User: A tryptophan sits on a helix in this site, among leucines and acidic residues. The target is a toxin from Phaeobacter, possibly just one domain of it, and the binder is a nanobody.

Target: MGQPDPLSLYLTPKAQSDLEEVWLYSVRTWGREQADLYLDTLEQVFETLCYLPELAREYTEISPAVRMHQTGQHVVIYQAQADHLAVIRILGVRQNWRGVIRALDA

Starting nanobody: QVQLQESGGGLVQAGGSLRLSCAASGRLIDRLTIGWFRKAPGKEREFVAAIRMKSGTTYYADSVKGRFAFSRDNAKNTVYLQMNSLKPEDTAVYYCVAGWGVSTGYDEPEAYKYWGQGTQVTVSS

Predicted complex (target, then binder):
Amino acid sequence: MGQPDPLSLYLTPKAQSDLEEVWLYSVRTWGREQADLYLDTLEQVFETLCYLPELAREYTEISPAVRMHQTGQHVVIYQAQADHLAVIRILGVRQNWRGVIRALDA
Amino acid sequence: QVQLQESGGGLVQAGGSLRLSCAASGRLIDRLTIGWFRKAPGKEREFVAAIRMKSGTTYYADSVKGRFAFSRDNAKNTVYLQMNSLKPEDTAVYYCVAGWGVSTGYDEPEAYKYWGQGTQVTVSS
């Protein structure tokens, strides 16, 4: 019995923009070296979620439900789809992420 | 933000070669996946190839394996796609594409936020 195959990673365009903003903020705040290490951590989190998509519980107050995984100063908002891990947003823990999540309700 | 500039397209006889270039400008270039899609008239966009800039790992569509190869010049943030043994069915507009955090979904156009203007490749019989 081997490891299960991971889901395919998909960052939405907004999540890709969030990642750029995380990096830029981190460079300005802590310098390039620390920003690069923090991005490595976020990328490792994405890989972990691809292997363990149910690691975070669902936030069911919106439809479709999302999962939220906090790492460092950010929350990774994602969905486990049939063959994809879809990263929807990457938001600061002090940001109004509840308001952002409700705006996702389609 | 990232901007992509393609070059190197043109007209070539079947069996010939072309080298496409994609120059990337912006921040975080070393964390991008850079790739190529192509669009022929009457067909959907087709994945051609991608390279993960951090690791150098490359991916190729089955239709181009063994004929197309990446190289790169990291000092210029430029990737090259060497296209050998060209066939008429390779005729298309080739788009350089780039995205962050693209790993196992490299063959899906929705994974790429940044798209170049395209360069025409025409392979005559």

How do they fit together?

Reply: The structures and outcomes here are all computed, and none has experimental support. With each chain numbered sequentially, not by an antibody scheme, the binder's CDR1 lies against the target's W23, L24 and L39. CDR1 and CDR2 reach the acidic helical patch of D36, D40 and E43. CDR3 spans the helix bearing Q16 and E20 and the strand from S8 to L11.

User: The binder's R31, in CDR1, forms salt bridges with D36, D40 and E43, hydrogen-bonds to the D36 backbone and rests against L39. With R31K, would the binder hold on more firmly?

Reply: No, it is predicted to hold less firmly, and the variant has no reliable pose. Lysine keeps the charge, but its single amino group probably cannot span several acids as arginine's broad guanidinium does.

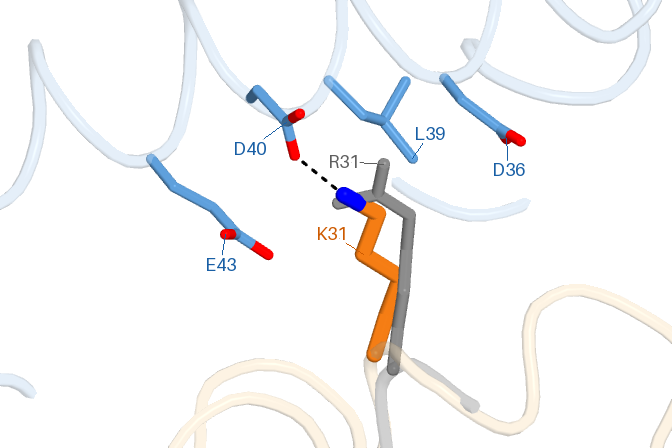
R31K near the target's D36, L39, D40 and E43, with the old side chain gray, the new one orange and target residues blue. The close-ups each come from a single predicted structure, whose polar contacts are dashed; the text counts only contacts that most of the models share.

User: In CDR3, W100 lies against the target's Q16 and E20, and its backbone hydrogen-bonds to Q16. Would W100H be an upgrade?

Reply: No, the prediction is more of a wash. Histidine keeps those contacts, touches L19 and hydrogen-bonds to E20, which may offset its smaller ring.

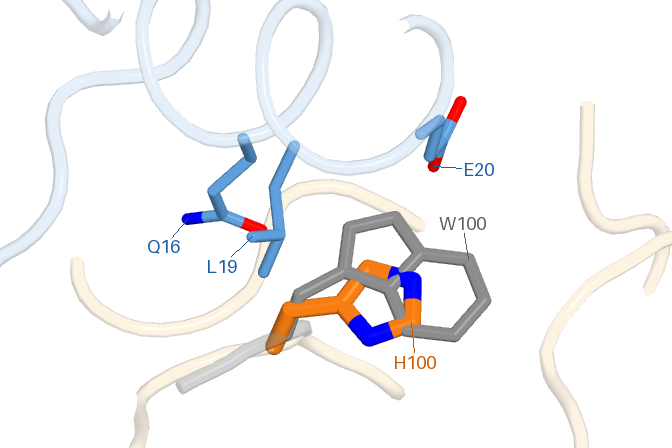
W100H with the target's Q16, L19 and E20.

User: D30 in CDR1 only grazes the target's R32. Does D30E improve binding, or is it a liability?

Reply: Neither, it is predicted to be neutral. The longer glutamate forms a salt bridge with R32 but also approaches the target's negative D36, so attraction and repulsion may cancel.

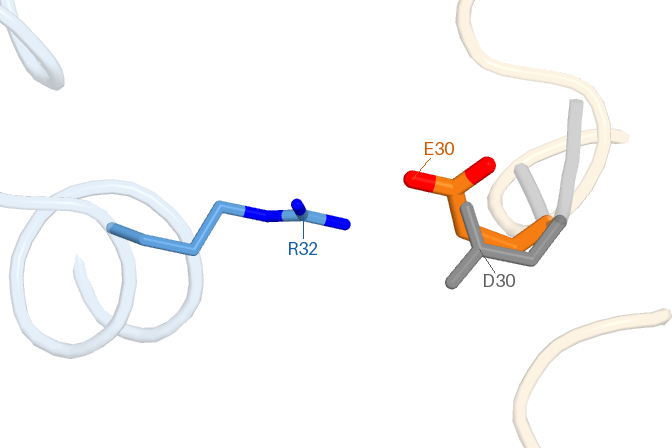
D30E with the target's R32.

User: K54 in CDR2 makes salt bridges with the target's D40 and E43. Would K54G give a firmer hold?

Reply: No, the modelled hold is weaker, and the placement becomes uncertain. Glycine leaves nothing to pair with those acids, which suggests the patch benefits from positive charge beyond R31.

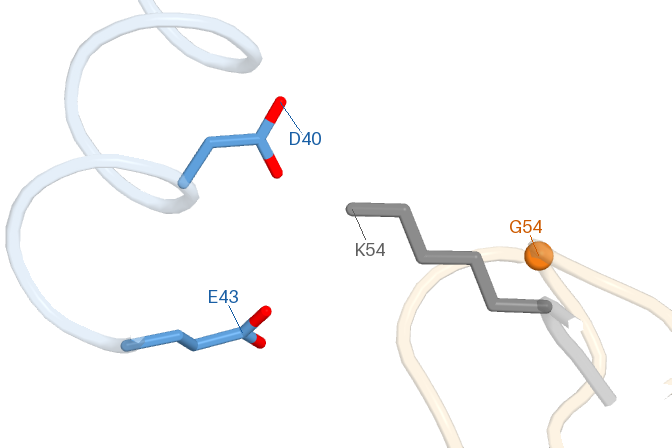
K54G with the target's D40 and E43.

User: Suppose R31Y replaces the arginine that bridges the target's D36, D40 and E43. Is that an upgrade?

Reply: No, it computes as a wash, but in a different pose. Y31 hydrogen-bonds to the backbone of the target's L9 and L11 and nestles against Y10, L11 and Q16. It seems to find another arrangement, so this does not show that tyrosine suits the acidic patch.

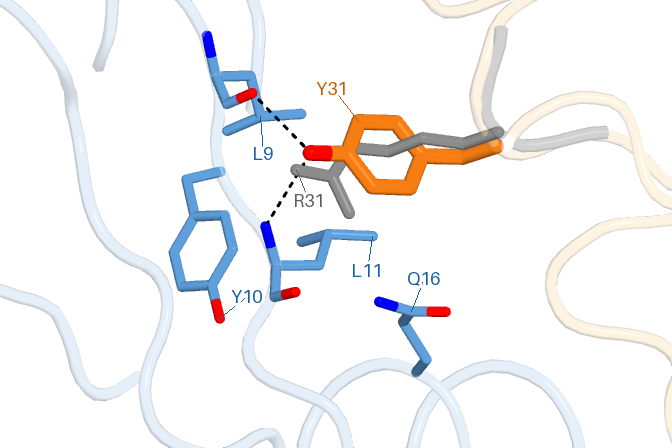
R31Y with the target's L9, Y10, L11 and Q16, the old binder laid onto the new pose.

User: E108 in CDR3 just brushes the target's H84. Does E108D help or hurt?

Reply: Neither, by prediction. D108 has no stable contact, and the pose shifts. The binder's R27 now meets E20, W100 meets L11 and K113 meets Y10. Meanwhile W100 leaves E20, and both W100 and A111 lose their backbone hydrogen bonds to Q16. These changes appear to balance.

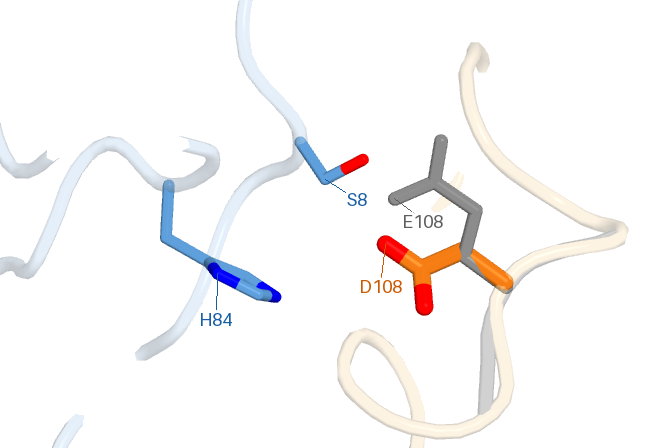
E108D with the target's S8 and H84, the old binder laid onto the new pose.

User: Would R31V, in place of the arginine touching the target's acids and L39, make the binder hold more firmly?

Reply: No, it is expected to hold far less firmly, with no dependable pose. Valine is short and uncharged, so it presumably loses the salt bridges without offering the alternative contacts that tyrosine finds.

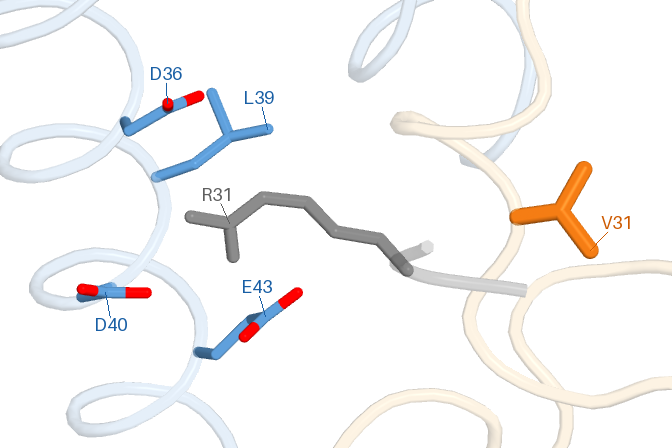
R31V laid onto the parent's pose, with the target's D36, L39, D40 and E43.

User: R27 in CDR1 rests against the target's W23 and L24. Suppose it becomes tryptophan, R27W. An upgrade?

Reply: No, the models make it about even. Tryptophan covers the same residues, and its ring may simply replace the nonpolar contact that arginine's long chain supplies.

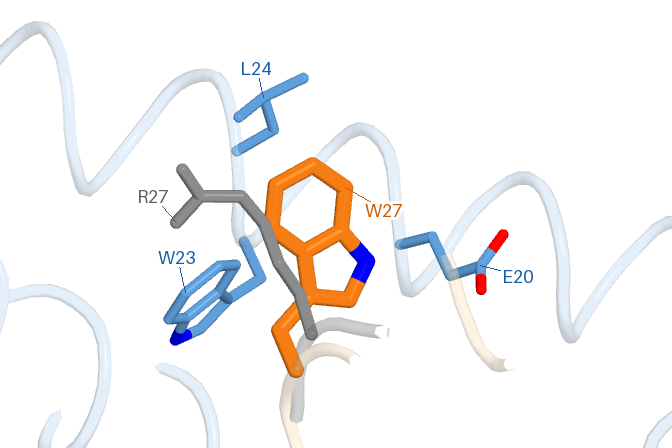
R27W with the target's E20, W23 and L24.

User: A111 in CDR3 hydrogen-bonds through its backbone to the target's Q16. Is A111L an improvement or a liability?

Reply: It is a predicted liability, and no convincing pose emerges. Leucine has the same backbone groups, so its bulk may be crowding the interface or disturbing the loop.

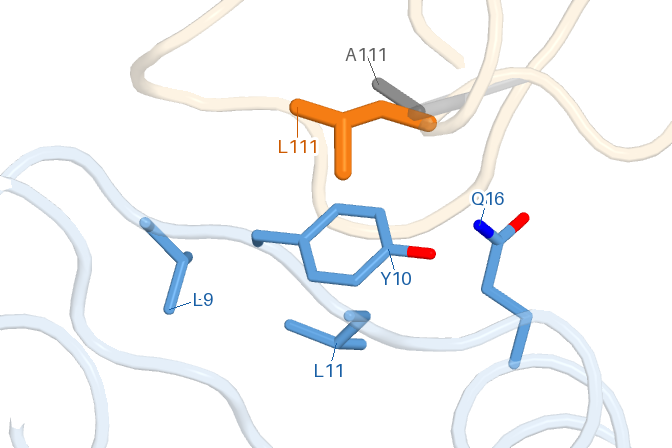
A111L laid onto the parent's pose, with the target's L9, Y10, L11 and Q16.

User: T104 in CDR3 touches the target's S8 and hydrogen-bonds to it and to the L9 backbone. Would T104D tighten the hold?

Reply: No, the computed hold is looser, and the binder's position is unresolved. Aspartate lacks threonine's hydroxyl donor and methyl group, and its charge is probably costly against this uncharged stretch of strand.

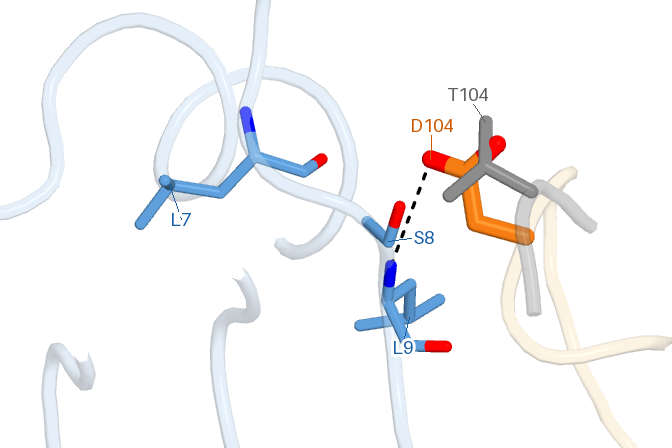
T104D with the target's L7, S8 and L9.

User: L28 in CDR1 sits against the target's W23 and L39. Would swapping in L28T be an upgrade?

Reply: Yes, a large predicted upgrade, and this variant becomes the parent sequence. T28 keeps W23 and gives up L39, while the binder's W100 now reaches W23. The smaller side chain may let the loops settle more closely around that tryptophan.

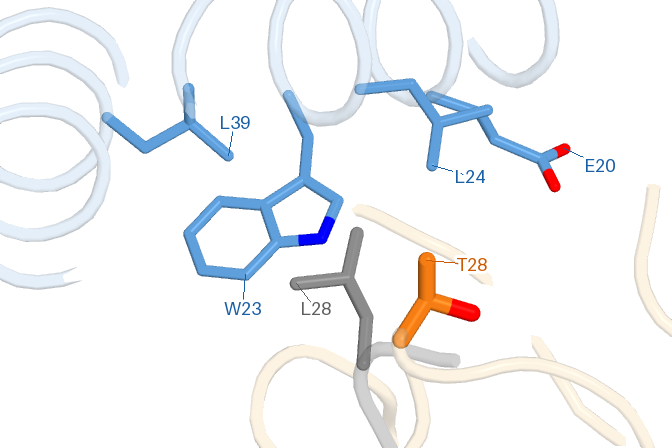
L28T with the target's E20, W23, L24 and L39.

User: In this parent, R31 touches the target's W23 and L39 while bridging D36, D40 and E43. Does R31K improve binding here, or is it a liability?

Reply: It is a severe liability in the predictions, again without a trustworthy pose. Charge alone appears insufficient in either background. Arginine's shape probably lets it pair with the acids while leaning on the nonpolar surface beside them.

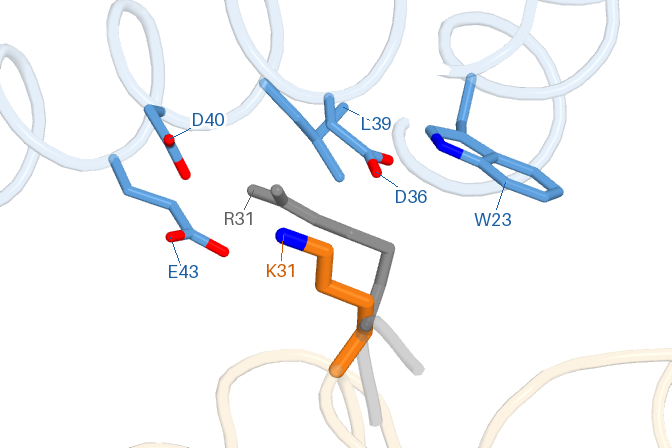
R31K with the target's W23, D36, L39, D40 and E43.

User: Y114 in CDR3 hydrogen-bonds to the target's E20. With Y114R, would the binder grip more firmly?

Reply: No, the predicted grip is far weaker, even though R114 forms a salt bridge with E20. That contact does not explain the loss. Perhaps the tyrosine ring supports the loop, or another positive charge sits poorly beside the binder's K113.

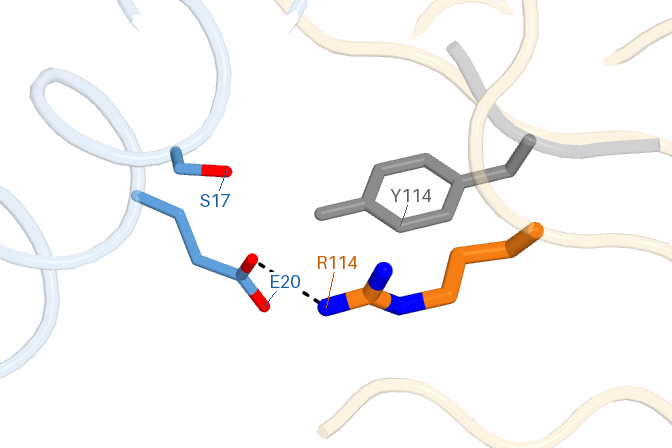
Y114R with the target's S17 and E20.

User: S103 in CDR3 makes only glancing contact with the target's L9. Would S103R be a step up?

Reply: No, it is expected to be a wash. Arginine lies along L9 and forms a salt bridge with the target's E47. Those gains may only repay the cost of immobilizing a long, flexible side chain.

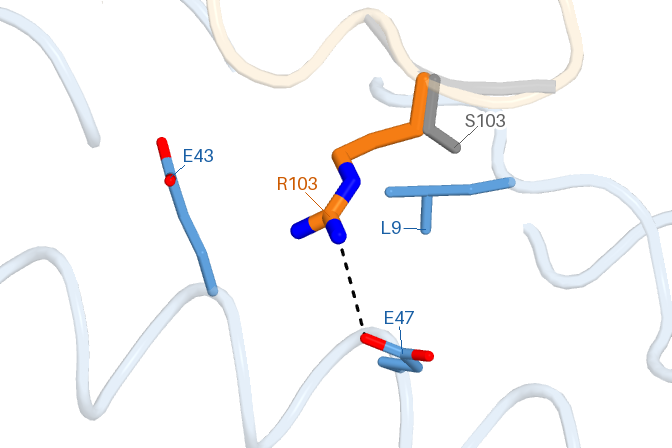
S103R with the target's L9, E43 and E47.

User: Y112 in CDR3 scarcely reaches the target's Q16. Is Y112T a benefit or a liability?

Reply: It is modelled as a major liability. Threonine skims Q16 much as tyrosine does, so target contacts offer no explanation. The ring may help hold CDR3 in shape.

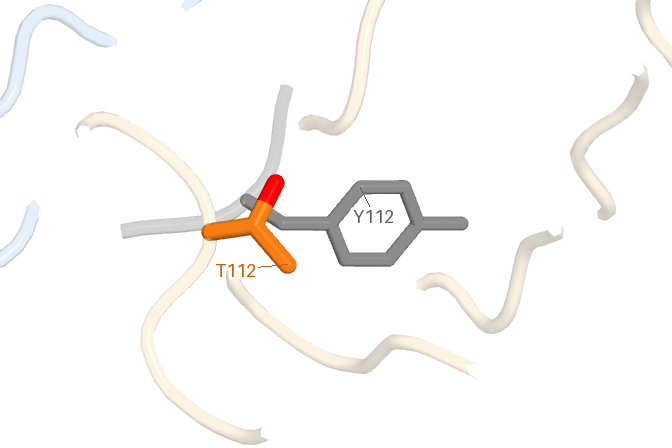
Y112T, with no target residue close enough to be drawn.

User: In the current parent, R27 only brushes the target's W23 and R32. Would R27Y give a firmer hold?

Reply: Yes, the predicted hold is firmer, and R27Y joins L28T in the parent sequence. Y27 lies against E20, W23 and L24 and hydrogen-bonds to E20. Elsewhere, the binder's R31 gains close contact with D36, K54 a salt bridge with E43 and S103 contact with L9, while T28 leaves W23. A ring tipped with a hydroxyl seems to suit this nonpolar patch bordered by an acid. R27W makes no such hydrogen bond, though its different parent limits the comparison.

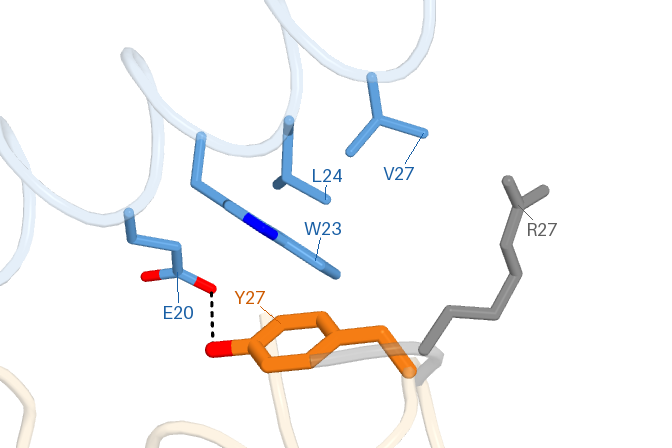
R27Y with the target's E20, W23, L24 and V27.

User: S103 now rests against the target's L9. Suppose it becomes glycine, S103G. Is that an upgrade?

Reply: Yes, a computed upgrade, and it is carried forward. G103 hardly touches L9, but the binder's V102 now does, G101 makes a backbone hydrogen bond to Q16, and T28 regains W23. T104 loses its hydrogen bond to S8, and K113 lets go of Q16 and S17. Since arginine's added contacts bring no net gain here, backbone freedom may matter more than the side chain, letting neighboring residues fit the target.

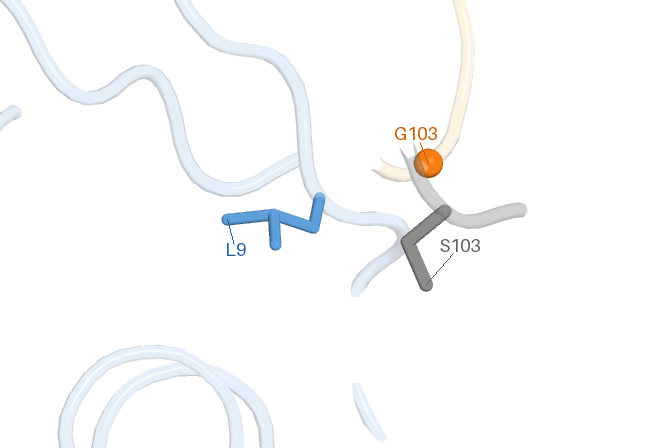
S103G with the target's L9.

User: Which design comes out best overall?

Reply: The one combining R27Y, L28T and S103G. It is predicted to bind far better than the starting nanobody, with a confidently modelled interface.

Final sequence: QVQLQESGGGLVQAGGSLRLSCAASGYTIDRLTIGWFRKAPGKEREFVAAIRMKSGTTYYADSVKGRFAFSRDNAKNTVYLQMNSLKPEDTAVYYCVAGWGVGTGYDEPEAYKYWGQGTQVTVSS

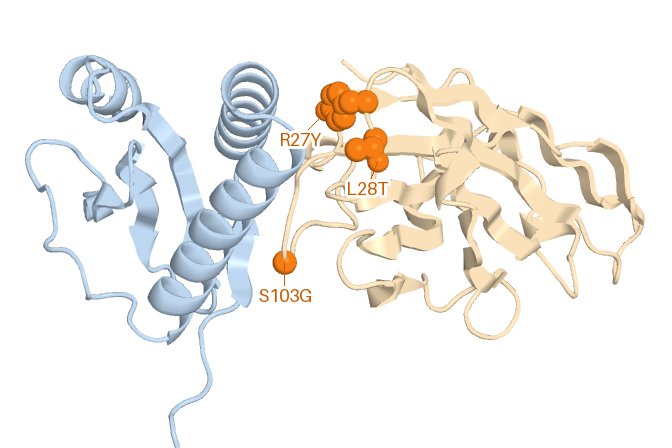
The whole final complex, with the target pale blue, the binder pale orange and the side chains that differ from the start as orange spheres.

User: What does this target want from a binder?

Reply: The predictions favor positive side chains facing the target's D36, D40 and E43, specifically arginine at binder position 31, supported by lysine at 54. The binder's R52 also pairs with E43 in the final model, and D30 with the target's R32.

Around the target's W23, they favor tyrosine at 27 and the smaller threonine at 28. The binder's W100 covers Q16, L19, E20, W23 and L39, although histidine does about as well in the starting background. The target's E20 takes hydrogen bonds from Y27 and Y114 and a salt bridge from K113.

Along the target's strand, they favor a close, uncharged fit, with V102 against L9 and L11, glycine at 103, and T104 touching Y10 and pairing backbone to backbone with L9.

They argue against lysine or valine at 31, stripping the side chain from 54, an acid at 104, bulk at 111, and replacing the tyrosines at 112 and 114, which may help shape CDR3. An added salt bridge is not enough by itself, since those made by D30E, S103R and Y114R bring no predicted gain.